# Reshaping an antibody against a PepSY-like protein

The target was a putative beta-lactamase-inhibitor-like, PepSY-like domain-containing protein from Bacteroidales. Its site was made largely of loops, with neighbouring pieces of strand and helix, and mixed aromatic side chains with charged ones.

Target sequence: MKKYSLLFLWVIFNFSICATAAPSVVYQRHLPRKMQVFLDRHFGKYEIEKLEYDAEDGECKVKYSNGIEVEFDDFGSLIEIESDYAPLPKSIIDILPSPAIDFIAKRYSQRPIRKIKYKSGTYKVKLGKSLEIIFDERGNVIEIDD

Starting antibody Fv: VH: QVQLVQSGAEVKKPGASVKVSCKASGYTSKSLNVSWVRQAPGQGLEWMGVINYNSPPKYAQKLQGRVTMTTDTSTSTAYMELRSLRSDDTAVYYCARVFLSLLGVWGQGTTVTVSS VL: DIQMTQSPSSLSASVGDRVTITCRASEDIDQYLSWYQQKPGKAPKLLIYAADALETGVPSRFSGSGSGTDFTLTISSLQPEDFATYYCQQDYDYYTFGQGTKLEIK

Structure prediction before any mutation:
Amino acid sequence: MKKYSLLFLWVIFNFSICATAAPSVVYQRHLPRKMQVFLDRHFGKYEIEKLEYDAEDGECKVKYSNGIEVEFDDFGSLIEIESDYAPLPKSIIDILPSPAIDFIAKRYSQRPIRKIKYKSGTYKVKLGKSLEIIFDERGNVIEIDD
Amino acid sequence: QVQLVQSGAEVKKPGASVKVSCKASGYTSKSLNVSWVRQAPGQGLEWMGVINYNSPPKYAQKLQGRVTMTTDTSTSTAYMELRSLRSDDTAVYYCARVFLSLLGVWGQGTTVTVSS
Amino acid sequence: DIQMTQSPSSLSASVGDRVTITCRASEDIDQYLSWYQQKPGKAPKLLIYAADALETGVPSRFSGSGSGTDFTLTISSLQPEDFATYYCQQDYDYYTFGQGTKLEIK
Repeated sequence: MKKYSLLFLWVIFNFSICATAAPSVVYQRHLPRKMQVFLDRHFGKYEIEKLEYDAEDGECKVKYSNGIEVEFDDFGSLIEIESDYAPLPKSIIDILPSPAIDFIAKRYSQRPIRKIKYKSGTYKVKLGKSLEIIFDERGNVIEIDD
Repeated sequence: QVQLVQSGAEVKKPGASVKVSCKASGYTSKSLNVSWVRQAPGQGLEWMGVINYNSPPKYAQKLQGRVTMTTDTSTSTAYMELRSLRSDDTAVYYCARVFLSLLGVWGQGTTVTVSS
Repeated sequence: DIQMTQSPSSLSASVGDRVTITCRASEDIDQYLSWYQQKPGKAPKLLIYAADALETGVPSRFSGSGSGTDFTLTISSLQPEDFATYYCQQDYDYYTFGQGTKLEIK
């Protein structure tokens, strides 16, 4: 018997996107396939708390009951992953280039990764409460801000 | 409320290039994701490619190497450039806004005529 | 690439008729299928998304059905303004359009 993800079942039975701000189109029961596949692969066992669309930023946000939030653009490309409590899954950490993972493991192994944001070819990574590191596409450190 | 306004008609010779613009108005988002679709006279719709705010553009395989799509987020404008024009590139070129992967808002179309 | 095949390529019908247009995908696309209406000299207009969901402002005489590879657009009672060309389109893996179905007045 085929098992469906929590996102798939939630979308089928209970999904409602509330568009805010100026009149925008609300597409019921429709998420970009790229987004649905990503969420099923990495977060399929987690319970969805909230699904919303931010019309001002053009972002679709999923919040899980364990405090993980995931944001996507209008095509379903990943923008940001953030966690308040739970450790991010290894499959999510592995989105970072290997040199970035190695750098964090060697220099900051005691700080949990709390946020990964992809923007314009860079990765902004938040470690613990205040440490932010920006990596380029190859995993080289551009900036460290504590 | 979102409207896409495209640049005017173009007449080109074979071998030239054309660059069509697509300006979004009434758009509150800082990200602009656009799909380009063309239609030769009397023919169906042909997808050309998509440009997403935060990732590299994807082009239809038939056009790979001849097309470049860009955006300027400061002006909310998308651009499509088609190079090495041929007579069978004569078409109406449309931009369409990508919203949750759907193409619900379309520009008025830009007629490009390629003739010697 | 996912190929989309529409049938018929054209059809004639009268005002008030029930009209059915089909679209077949070359592979399973779940419900990632849209239907468009296009009138001469105009941009396509989205009618139906997610195989069976009506776009805002589209009359209820339009309906869609299907999942997987076989999809149907139905116009329950044809109106004069419905004479146009109709396209299906998948958004499962980027975008591919069907060849179109021209609906003409009989």

All structures and outcomes here came from computation, with nothing measured at the bench. Antibody residues carry H: or L: for the heavy or light chain and are numbered sequentially along each; target residues have no prefix. Each round was compared with the reference, the best design up to that point.

## CDR-H3 and the surrounding loops

Round 1 put proline in place of H:Asn54 and arginine in place of H:Ser101, and ranked far worse. The asparagine had hydrogen-bonded to the backbone of Tyr118, while the serine lay against Pro32 and bonded to His30 and the backbone of Asp74. Arginine may have been awkward so near Arg33, but the variant had no reliable predicted pose to confirm this.

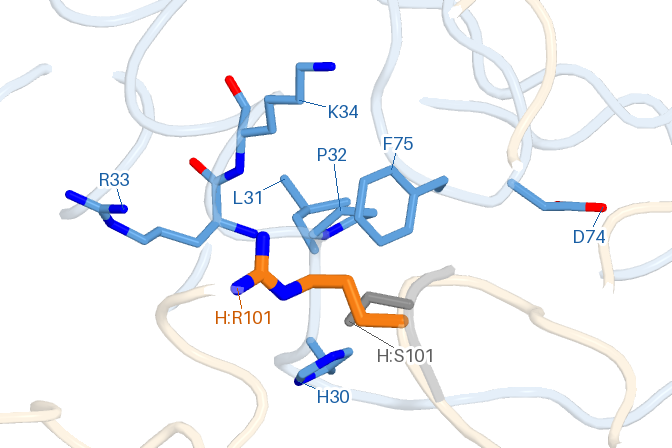
Arginine in place of H:Ser101, overlaid on the reference pose near His30, Pro32 and Asp74, with the old side chain gray, the new one orange and target residues blue. Here and below, any dashes link polar atoms that lie close in one sampled model; the text goes by what most predictions agree on, which may be fewer bonds.

With alanine in place of H:Gly104 and leucine in place of L:Tyr32, round 2 came out far behind in the prediction. The glycine had only grazed Tyr27, whereas the tyrosine had rested on His30 and Arg33 and hydrogen-bonded to Gln36 and the Leu31 backbone. A leucine side chain cannot make those bonds, though the new complex was too uncertain to interpret.

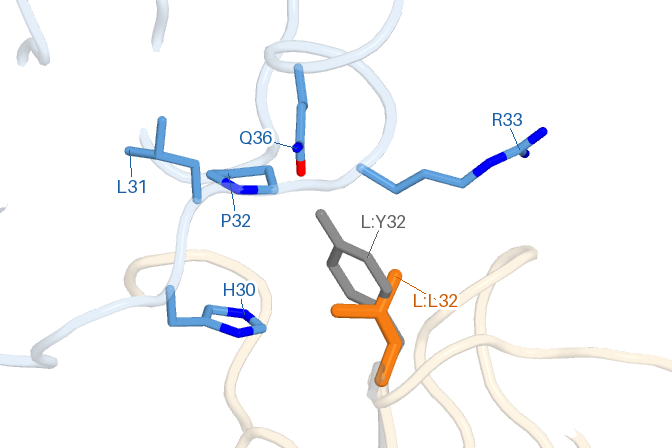
Leucine in place of L:Tyr32, overlaid on the reference pose near His30, Leu31 and Arg33.

Round 3 tried leucine in place of H:Val98 and lysine in place of L:Tyr92, and greatly underperformed in silico. The valine had touched Phe75, and the tyrosine had lain along Arg33. No dependable pose emerged, so repulsion between lysine and Arg33 remained only a plausible cause.

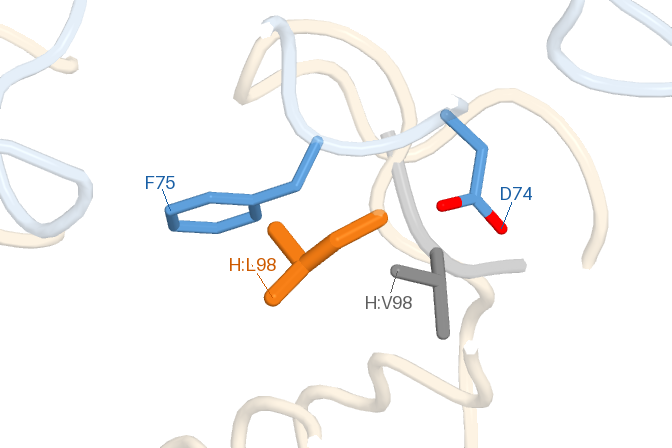
Leucine in place of H:Val98, beside Asp74 and Phe75.

In round 4, phenylalanine in place of H:Thr28 and leucine in place of L:Asp91 ranked far worse. The threonine had hardly reached Ala55 and Glu56, but the aspartate had hydrogen-bonded to His30. Removing that polar partner may have mattered, although the variant could not be placed with confidence.

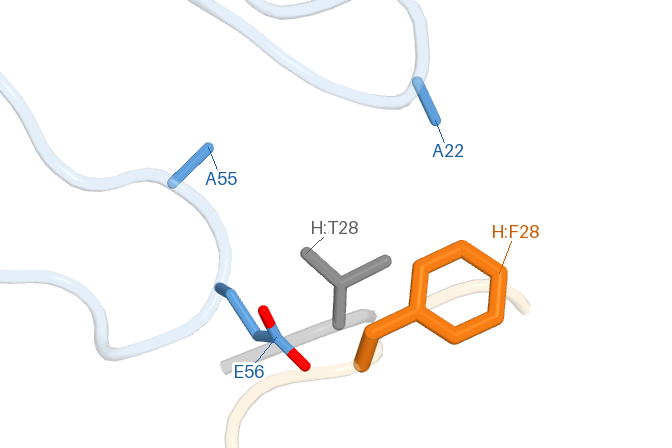
Phenylalanine in place of H:Thr28, overlaid on the reference pose near Ala55 and Glu56.

## CDR-H2 and the light-chain tyrosines

Round 5 introduced tyrosine in place of both H:Asn54 and H:Ser55, and outperformed the start in silico. H:Tyr54 gave up the bond to Tyr118 but reached Ile79 and Lys119, hydrogen-bonded to Glu59 and paired its backbone with that of Ser120. Where serine had merely brushed Ser77, H:Tyr55 covered Ser77, Leu78 and Tyr118 and bonded to the Leu78 backbone. The rings probably added buried surface while keeping polar contacts, and both swaps entered the reference.

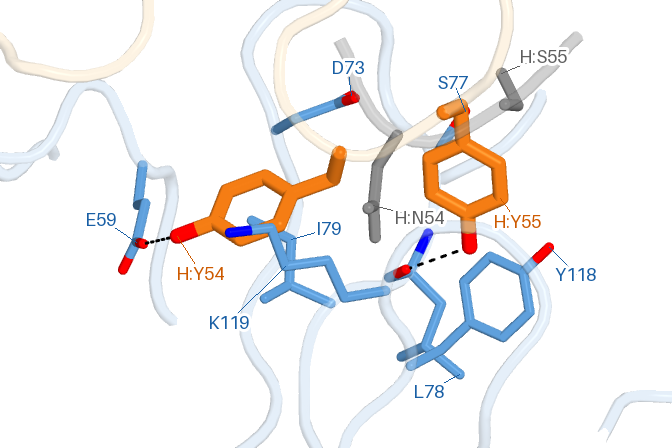
Tyrosines in place of H:Asn54 and H:Ser55, among Glu59, Leu78, Ile79, Tyr118 and Lys119.

Glutamate in place of H:Asn52 and methionine in place of L:Tyr32 left round 6 far behind in the prediction. The asparagine had sat at the fringe of Asp73 and Phe75, so glutamate may have brought like charges together. Methionine also lacked the hydroxyl for bonding to Leu31. Without a trustworthy pose, neither explanation could be checked.

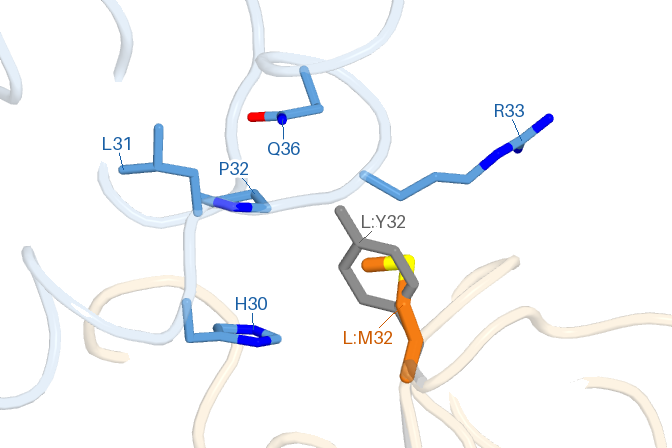
Methionine in place of L:Tyr32, overlaid on the reference pose near His30, Pro32 and Arg33.

Round 7 used glutamine in place of both L:Tyr32 and L:Tyr92, and ranked far worse. L:Gln32 kept the Leu31 bond and the Arg33 contact but lost His30 and Pro32. L:Gln92 still touched Arg33, though without its backbone hydrogen bond. This suggested that the patch needed broad aromatic surfaces as well as polar groups.

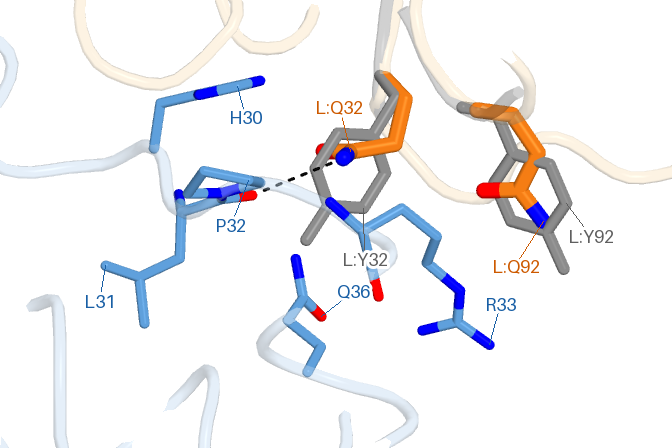
Glutamines in place of L:Tyr32 and L:Tyr92 near Leu31 and Arg33, with the reference overlaid on the new pose.

For round 8, arginine in place of H:Lys30 and tryptophan in place of L:Tyr32 were together expected to hurt greatly. The lysine had met Glu56 backbone to backbone, which arginine could in principle also do. Tryptophan may have been too bulky beside His30 and Pro32, but the modelled placement was unreliable.

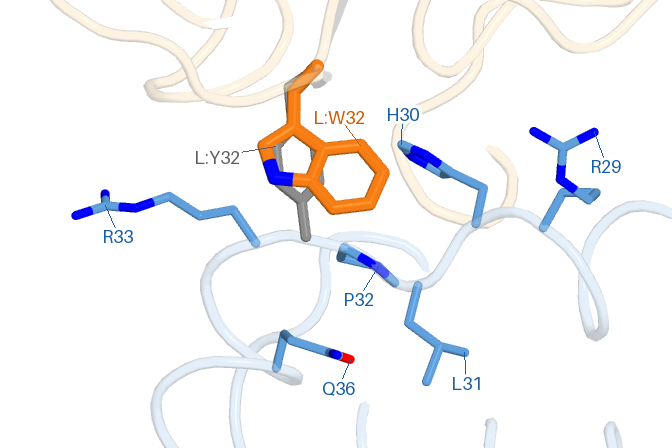
Tryptophan in place of L:Tyr32, overlaid on the reference pose near His30, Pro32 and Arg33.

Round 9, with asparagine in place of both H:Ser31 and H:Tyr55, ranked worse. H:Asn31 kept the bond to the Asp57 backbone and added contact with that residue. H:Asn55 hydrogen-bonded to Asp73 and Ser77 but no longer covered Leu78 or Tyr118. The new bonds apparently did not make up for the ring.

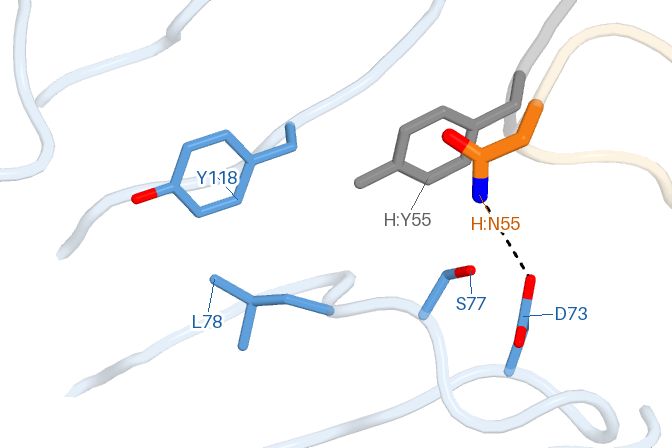
Asparagine in place of H:Tyr55, beside Asp73, Ser77, Leu78 and Tyr118.

Round 10 combined tryptophan in place of H:Tyr54 with arginine in place of L:Tyr95, and underperformed heavily in silico. The first swap removed the hydroxyl available to Glu59, and the second put a charge where tyrosine had skimmed Phe75. Either could have contributed, and no firm pose distinguished them.

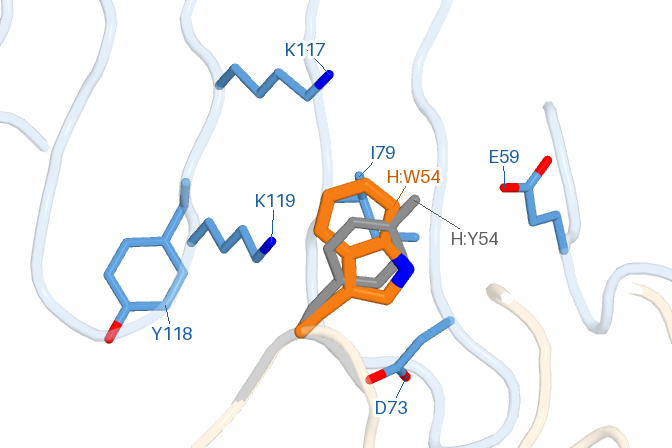
Tryptophan in place of H:Tyr54, near Glu59, Ile79 and Lys119.

Phenylalanine in place of H:Tyr53 and threonine in place of L:Asp91 came out behind in the prediction for round 11. Phenylalanine preserved the contact with Lys119, but threonine lost the bond to His30. H:Leu100, H:Leu102 and L:Tyr32 also lost contacts with that histidine, hinting that the aspartate had helped position it.

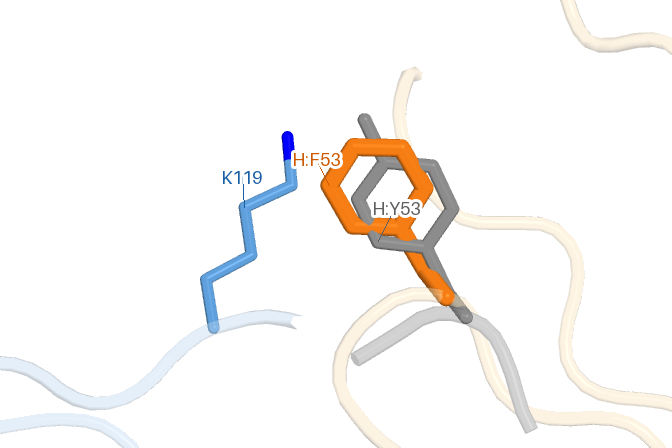
Phenylalanine in place of H:Tyr53, against Lys119.

## Around Glu59, Phe75 and His30

Round 12 put lysine in place of H:Ser31 and methionine in place of H:Ser101, and ranked far better. H:Lys31 retained the Asp57 backbone bond and added a salt bridge to Glu59. H:Met101 surrendered the His30 bond, kept its Pro32 contact and backbone bond to Asp74, and reached Phe75. Elsewhere, L:Gln31 gained contact with Tyr4. Charge pairing and hydrophobic packing may both have helped, and the two swaps were carried forward together.

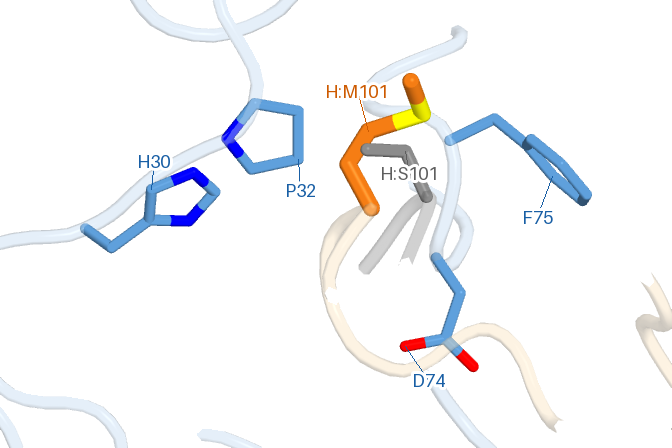
Methionine in place of H:Ser101, among His30, Pro32, Asp74 and Phe75.

With glutamine in place of H:Tyr54 and isoleucine in place of L:Tyr32, round 13 fell far behind the new reference in the prediction. One lost ring had lain against Ile79 and Lys119, the other against His30, Pro32 and Arg33. Stripping both patches probably cost too much, though the resulting geometry was uncertain.

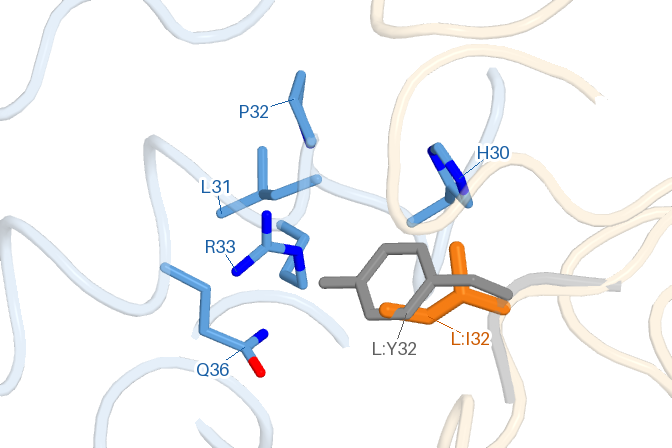
Isoleucine in place of L:Tyr32, overlaid on the reference pose near His30, Pro32 and Arg33.

In round 14, tryptophan in place of H:Tyr55 and proline in place of L:Asp91 were expected to hurt severely. The old residues had hydrogen-bonded to Leu78 and His30, respectively. A larger ring or a constrained CDR-L3 might have disturbed the fit, but no convincing pose was found.

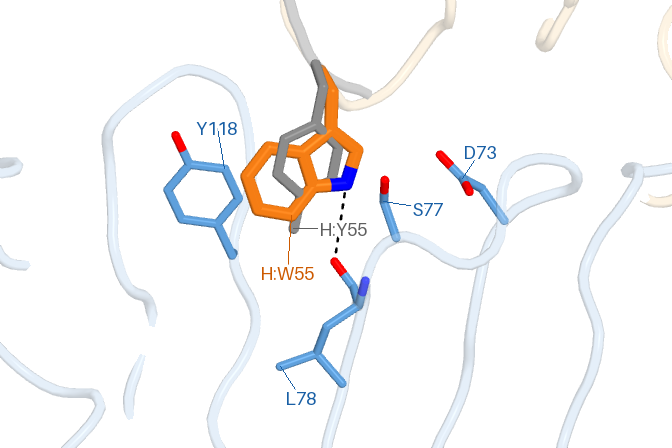
Tryptophan in place of H:Tyr55, beside Ser77, Leu78 and Tyr118.

## CDR-H1 and the Arg33 patch

Round 15 tried lysine in place of H:Thr28 and tyrosine in place of H:Ser29, and ranked about the same, leaving the reference unchanged. Lysine lost the contact with Ala21, while tyrosine settled against Ala55, which serine had only grazed. Gains elsewhere, including a bond from H:Arg97 to Tyr53, brought no clear benefit.

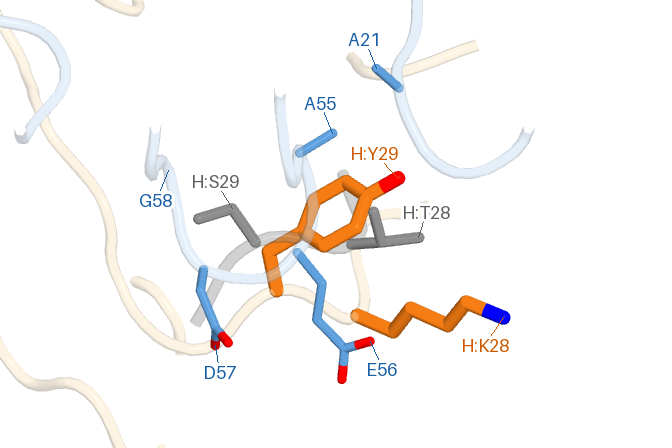
Lysine in place of H:Thr28 and tyrosine in place of H:Ser29, near Ala21, Ala55 and Glu56.

Serine in place of H:Thr28 and glutamine in place of L:Tyr94 came out roughly level in the prediction for round 16, and neither was kept. Serine traded the Ala21 contact for a bond from its own backbone to Glu56. The tyrosine had scarcely touched Lys34, and glutamine found no lasting partner. Small gains and losses elsewhere may have cancelled out.

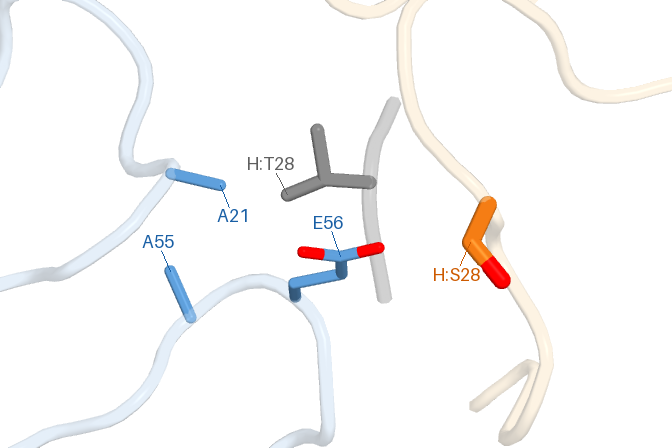
Serine in place of H:Thr28, near Ala21, Ala55 and Glu56.

Round 17 paired phenylalanine in place of L:Tyr32 with lysine in place of L:Tyr92, and underperformed in silico. Phenylalanine still met Pro32 and Arg33 but lost His30 and the Leu31 bond. Lysine lost the backbone bond to Arg33 and brought a like charge close to it. The pose shifted, and H:Leu100 and H:Leu102 lost contacts with His30, suggesting that the disturbance had spread across chains.

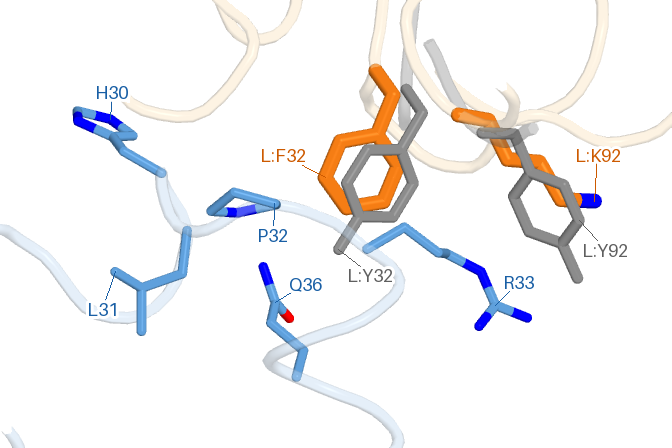
Phenylalanine in place of L:Tyr32 and lysine in place of L:Tyr92, beside His30, Leu31 and Arg33.

## The whole interface

The best design came from round 12 and ranked far better than the start. It carried H:Lys31, H:Tyr54, H:Tyr55 and H:Met101, with the light chain unchanged.

Final sequence: VH: QVQLVQSGAEVKKPGASVKVSCKASGYTSKKLNVSWVRQAPGQGLEWMGVINYYYPPKYAQKLQGRVTMTTDTSTSTAYMELRSLRSDDTAVYYCARVFLMLLGVWGQGTTVTVSS VL: DIQMTQSPSSLSASVGDRVTITCRASEDIDQYLSWYQQKPGKAPKLLIYAADALETGVPSRFSGSGSGTDFTLTISSLQPEDFATYYCQQDYDYYTFGQGTKLEIK

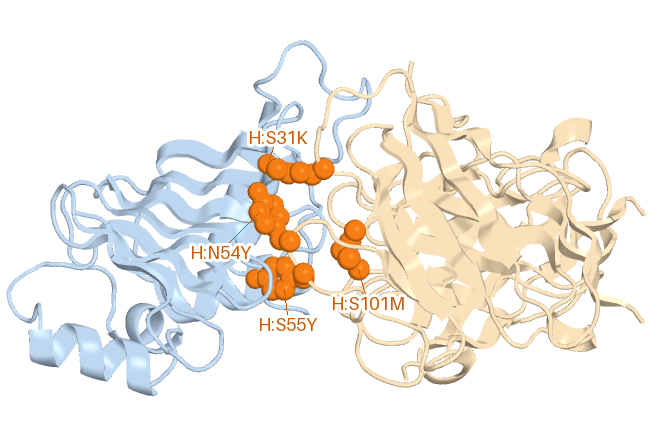
The final complex, with the target pale blue, the antibody pale orange and side chains that differ from the start as orange spheres.

The predictions favored a hydrophobic CDR-H3, from H:Val98 to H:Leu102, spread over Tyr27, Pro32, Tyr53 and Phe75, with backbone bonds to Asp74. They preferred methionine at H:101 together with lysine at H:31 facing Glu59, and tyrosines at H:54 and H:55, which supplied both packing and hydrogen bonds.

On the light chain, they favored keeping L:Tyr32 and L:Tyr92 against Arg33, and L:Asp91 as a partner for His30. Every variant that changed one of these ranked worse, although each also carried a second swap. H:28, H:29 and L:94 tolerated the swaps tried in the later reference. The changes to avoid, by these predictions, were replacing the four key tyrosines, even with other aromatics, taking the aspartate away from His30, and placing positive charge beside Arg33.